Target, a phage protein from Bacillota: MAKTNWNKTLGEVLNQQTQQKVMVSEKTGKEYTTEVVPSLNVLSIGSLEEVDGKFKYAVVDTANDLEYIIKAPNKVELKFGTQLQFKYVRGGVTTNGMGWFAADSVAVVQRNA

Starting binder, a nanobody: QVQLQESGGGLVQPGGSLRLSCAASGFTFSDYTMSWVRQAPGEGREWVSTISGGGGRTYYADSVKGRFTIARDNVKNTLYLLMDSLKSDDTAVYYCARLKFSGVTRIYWGQGTQVTVSS

The site centred on target strand D65–I69, flanked by hydrophobic surfaces around target I45, V60 and F80 and around target V13, Y68 and F101. The binder's CDR3 paired with this strand, while its framework and CDR2 covered target F80. Numbering is sequential along each chain, not by an antibody scheme. No binder was made or assayed; all structures and outcomes were computed.

The first mutant combined K100→H, V104→W and T105→K in CDR3. Binder K100 and T105 had hydrogen-bonded through their backbones to target E67, and V104 had touched target V13, L66, Y68 and F101. The prediction was that these changes strengthened binding. The bonds persisted and tryptophan also reached target V93, although no single change could be credited. This mutant became the parent, the best design so far and the basis for further changes.

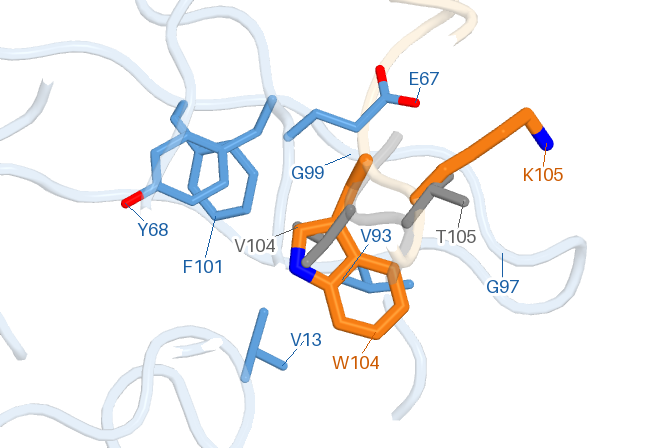
V104→W and T105→K near target V13, E67, Y68 and V93, with old side chains gray, new ones orange and target residues blue. Each close-up shows one of several predicted models, with close polar atoms joined by dashes; the text goes by what most predictions agree on, which may be fewer bonds.

W104→L replaced the ring lying against target V13, L66, Y68, V93 and F101. Predicted binding remained comparable, and the parent was kept. Leucine gave up target V13 and V93 but met W6, suggesting that different hydrophobic contacts could compensate for one another here.

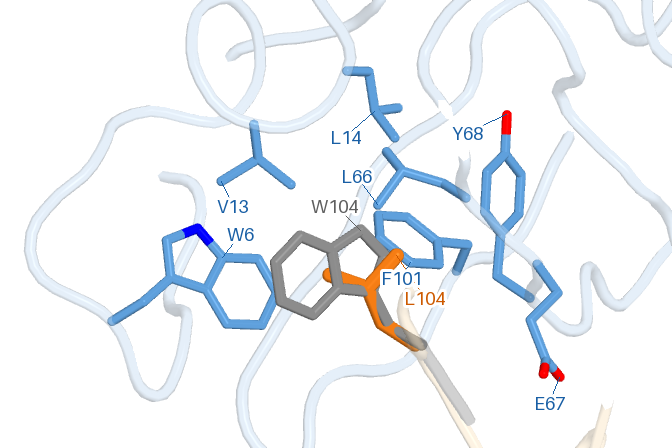
W104→L near target W6, L66, Y68 and F101.

L99→I, F101→H and I107→V altered residues in contact with target E67. Binder F101 also lay on target I45 and A58–V60, and I107 on target V60, D65 and L66. With these in place, the binder was predicted to underperform the parent by far. No reliable complex emerged; a polar histidine may have suited the hydrophobic patch poorly.

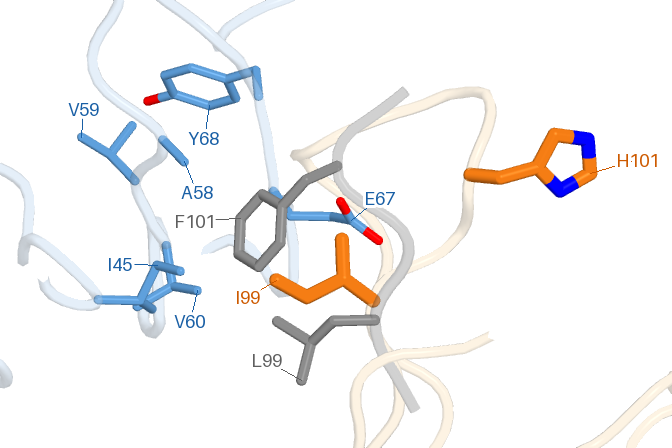
F101→H and L99→I, overlaid on the parent's pose, near target I45, V60 and E67.

F101→L and I107→L put leucine at two positions touching target V60 and E67. The binder bearing them fell far below the parent in predicted binding and could not be placed with confidence. Both side chains stayed hydrophobic, so shape probably mattered too.

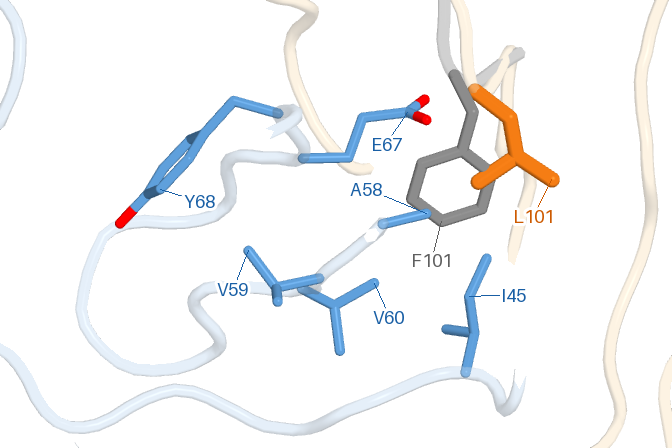
F101→L near target I45, A58, V60 and E67.

K105→P and I107→D changed residues whose backbones paired with target E67 and D65, respectively. The calculation indicated greatly weakened binding, with no dependable pose. Proline lacks a backbone NH and might disrupt strand pairing, while aspartate would bring negative charge beside acidic target residues.

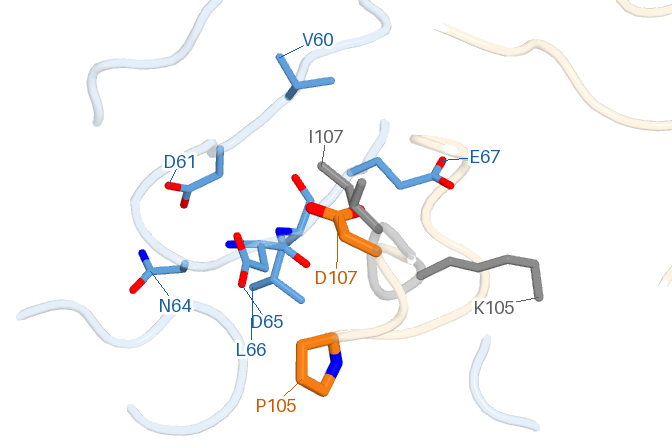
I107→D and K105→P, overlaid on the parent's pose, near target V60, D65 and E67.

D31→N, H100→A and F101→G came together. Binder D31 had no steady contact, H100 bonded to target E67, and F101 covered target I45 and A58–V60. Modelled binding deteriorated. The backbone bonds to target E67 survived, but the ring's packing vanished, which was the likeliest cause.

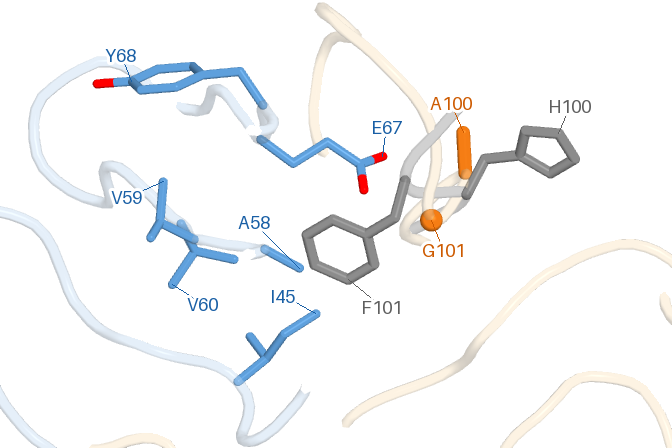
F101→G and H100→A near target I45, A58, V60 and E67.

Y59→T shortened a CDR2 residue resting on target F80. With threonine in place, the binder was expected to underperform the parent. It still touched target F80, but binder W47 lost its hydrogen bond to target T62. The aromatic ring may have helped seat this face of the nanobody.

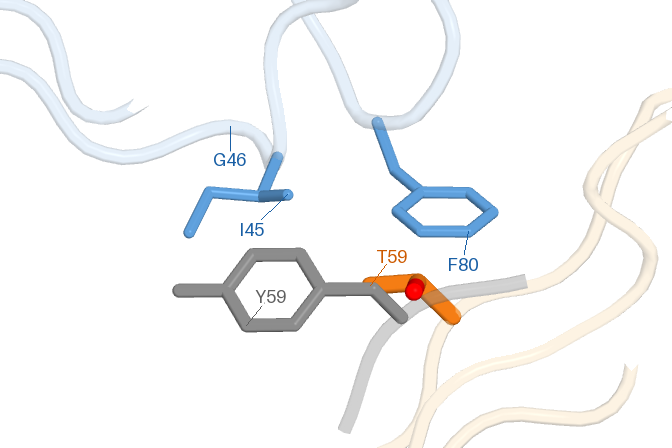
Y59→T near target I45, G46 and F80.

I107→V, now alone, trimmed the side chain contacting target V60 and D65–E67. This mutant underperformed the parent in predicted binding. Valine kept the strand contacts but no longer reached target V60, and binder W47 lost its bond to target T62. Isoleucine's extra carbon apparently filled useful space.

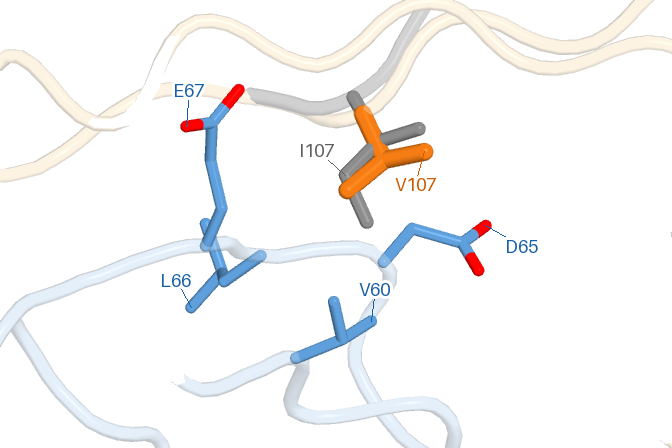
I107→V near target V60, D65, L66 and E67.

Y59→V, W104→F and I107→W changed residues lying on target F80, Y68 and V60, respectively. Together they were predicted to weaken binding severely. No trustworthy pose was available to explain this, although tryptophan may have been too bulky for binder position 107.

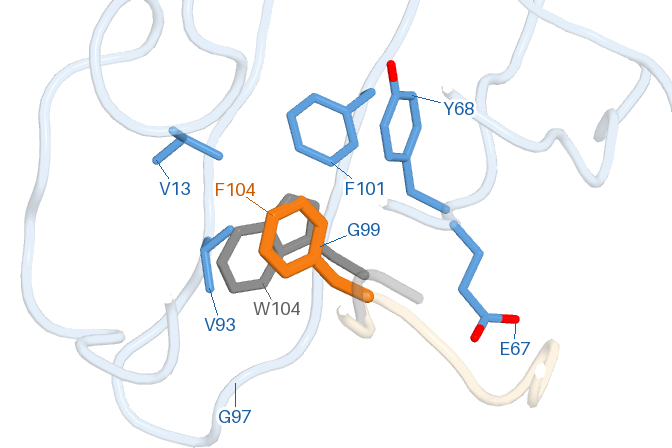
W104→F near target V13, Y68, V93 and F101.

H100→K restored the original residue at a backbone contact with target E67, and W104→Y exchanged the ring among target V13, L66, Y68, V93 and F101. Computed binding improved. Tyrosine retained that packing and added a hydrogen bond to the backbone of target V13, a plausible source of the gain, though lysine's charge near target E67 might also have helped. Both changes were carried forward.

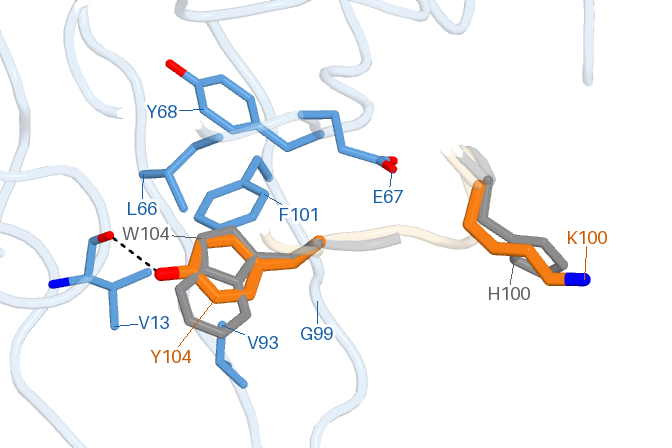
W104→Y and H100→K near target V13, E67, Y68 and F101.

Y59→I, F101→N and I107→V altered the binder's contacts with target F80, I45 and V60, respectively. With these in place, the binder trailed the parent by a wide predicted margin. Isoleucine still met target F80, but asparagine kept only its backbone bond to target E67 and valine fell short of target V60. Lost hydrophobic packing was probably responsible.

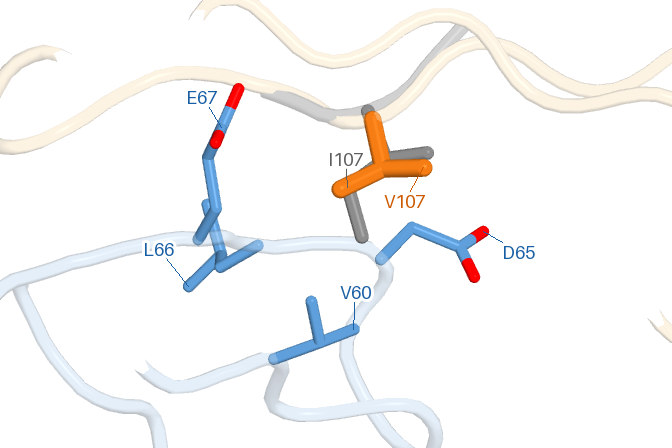
I107→V beside target V60 and D65–E67.

Y59→T, Y104→G and I107→V shrank side chains that had touched target F80, V13 and V60, respectively. The resulting binder was predicted to perform far worse than the parent, and its placement was uncertain. The threonine and valine had each been unfavourable alone, and removing the ring at binder position 104 likely added to the cost.

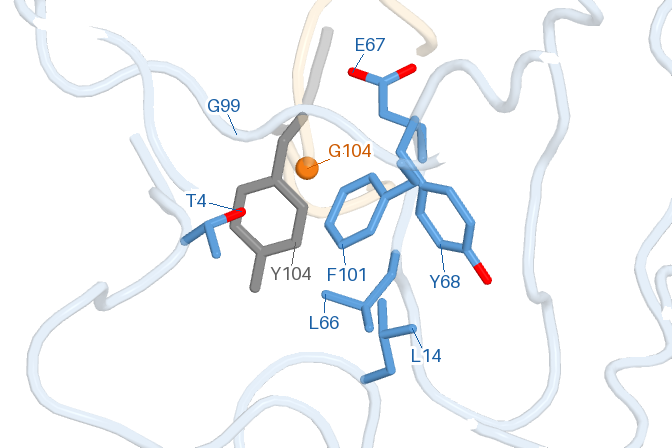
Y104→G near target L66, Y68 and F101.

T50→V changed a contact with target F80, and G103→M added a side chain where the binder's backbone bonded to target I69. The pair was expected to weaken binding greatly. Valine still touched target F80, whereas methionine met target M98 and the bond to I69 disappeared. The loop may have needed glycine's flexibility, but the changes were not separated.

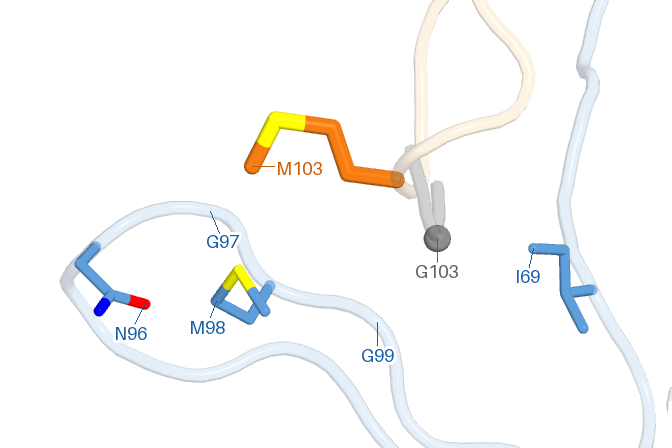
G103→M near target I69, M98 and G99.

T50→M alone lengthened the same CDR2 residue beside target F80. Predicted binding improved. Methionine touched target I45 as well as F80, and binder W47 gained packing against target T62. The long, flexible side chain apparently bridged hydrophobic residues that threonine could not span. This mutant became the parent.

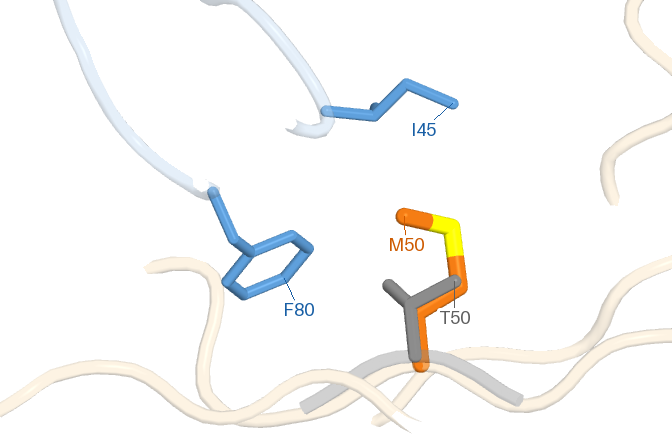
T50→M near target I45 and F80.

F101→D, S102→N and Y104→G were combined. Binder F101 had covered target I45, A58 and V60, S102 had only grazed target E67, I69 and M98, and Y104 had occupied the patch around target V13. With these changes, the binder ranked far beneath the parent in modelled binding. No credible pose was found, plausibly because both aromatic anchors were gone and a charge faced hydrophobic surface.

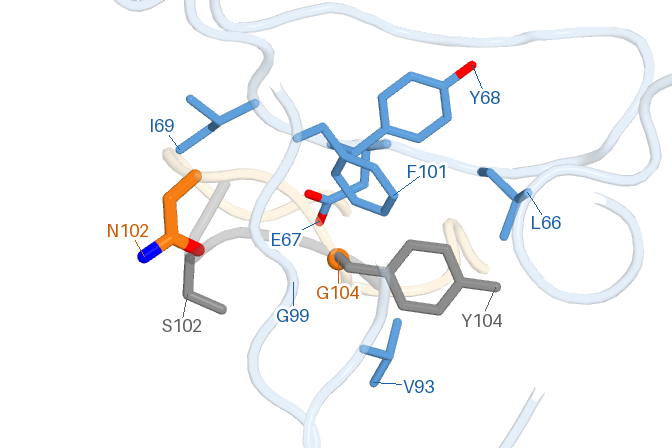
Y104→G and S102→N, overlaid on the parent's pose, near target Y68, I69 and F101.

L99→F enlarged a residue touching target E67, and F101→Y added a hydroxyl to the ring on target I45, A58 and V60. The binder bearing both was computed to underperform the parent badly. Both new rings touched target I45, but tyrosine lacked the packing on target A58 and V60. Crowding or the cost of burying a hydroxyl could have displaced it.

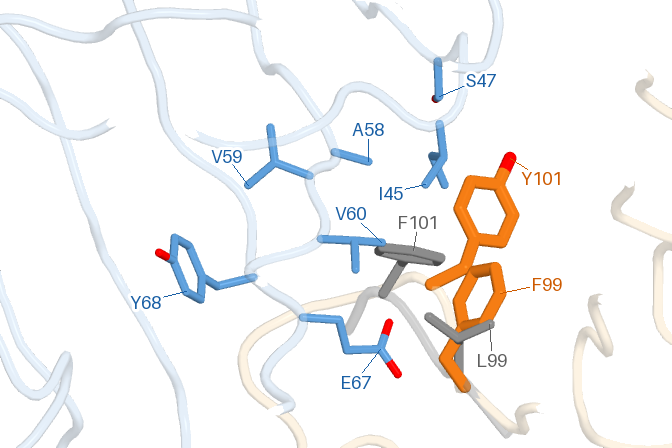
F101→Y and L99→F near target I45, A58, V60 and E67.

Y59→A and I107→V reduced the side chains on target F80 and V60, respectively. The prediction was weaker binding. Alanine still touched target F80, but valine again missed target V60 and binder W47 lost its bond to target T62, suggesting the same loosening as with I107→V alone.

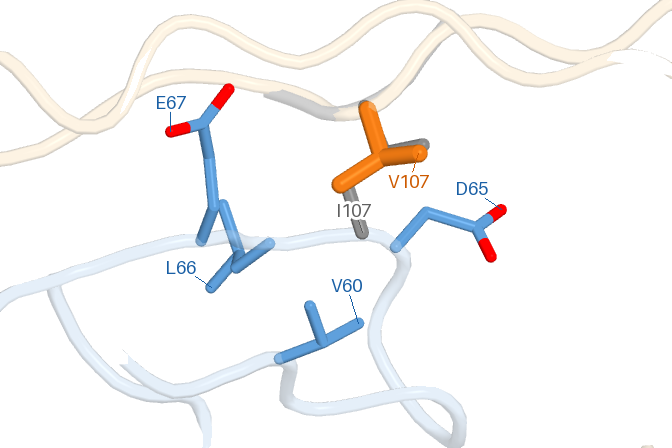
I107→V with target V60, D65, L66 and E67.

M50→T and Y104→V restored starting residues where methionine had spanned target I45 and F80 and tyrosine had bonded to target V13. Modelled binding deteriorated sharply. Threonine lost target I45, valine lost target V93 and the bond to V13, and binder G103 no longer paired with target I69. These losses apparently outweighed new contacts elsewhere.

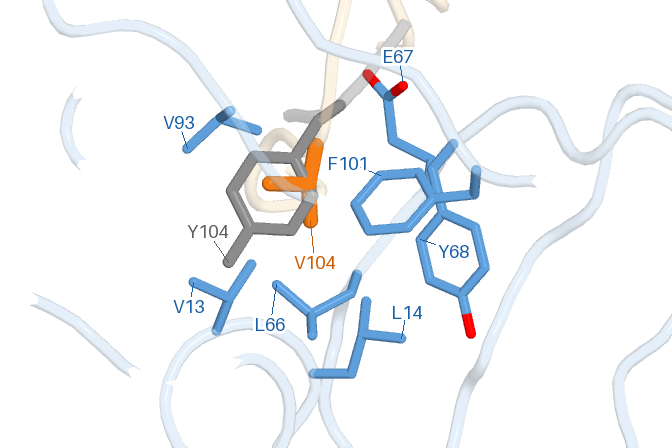
Y104→V near target V13, Y68, V93 and F101.

L99→K and G103→S changed residues that packed against target E67 and bonded to target I69, respectively. With both in place, the binder was predicted to fall far short of the parent. Serine kept its backbone bond and added a bond to target G99, while lysine reached target I45 and V60, and binder I107 lost target V60. A charge on hydrophobic surface, or the loss of glycine, may have cost more than the new contacts returned.

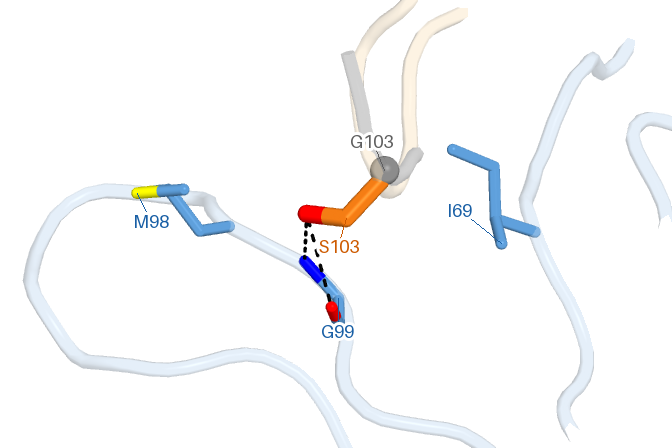
G103→S near target I69, M98 and G99.

The best design carried T50→M, V104→Y and T105→K relative to the start. It was predicted to bind far better than the starting nanobody, with a confidently modelled interface.

Final binder: QVQLQESGGGLVQPGGSLRLSCAASGFTFSDYTMSWVRQAPGEGREWVSMISGGGGRTYYADSVKGRFTIARDNVKNTLYLLMDSLKSDDTAVYYCARLKFSGYKRIYWGQGTQVTVSS

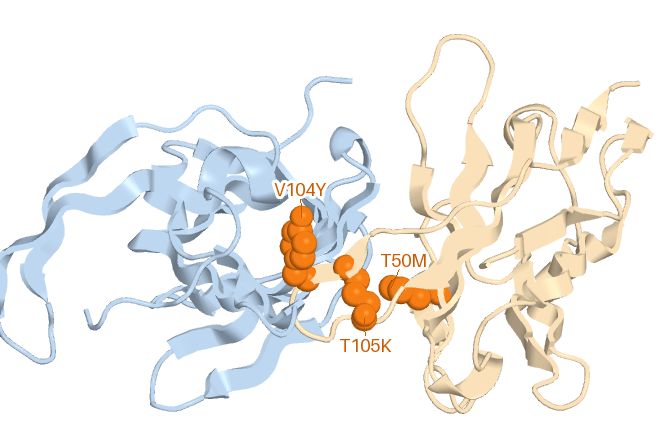
The final complex, with the target pale blue, the binder pale orange and side chains differing from the start as orange spheres.

Overall, the predictions favoured a CDR3 whose backbone paired with target D65–I69 through binder positions 103, 105 and 107, with fitted hydrophobic side chains alongside. They favoured phenylalanine at binder 101 against target I45, A58 and V60, and isoleucine at binder 107 to reach target V60. Binder 104 suited a large hydrophobic residue, with tyrosine also bonding to target V13. In CDR2, methionine at 50 and tyrosine at 59 were preferred over target F80. Binder W47, W109 and the salt bridges from R45 and D62 to target D65 and K79 completed the interface but were never varied, and the contribution of binder K105 was not isolated. The predictions argued against shortening binder 59 or 107 and, on evidence from combined changes only, against replacing binder L99, F101 or G103, or placing glycine at 104, proline at 105, or charge or extra bulk at 107.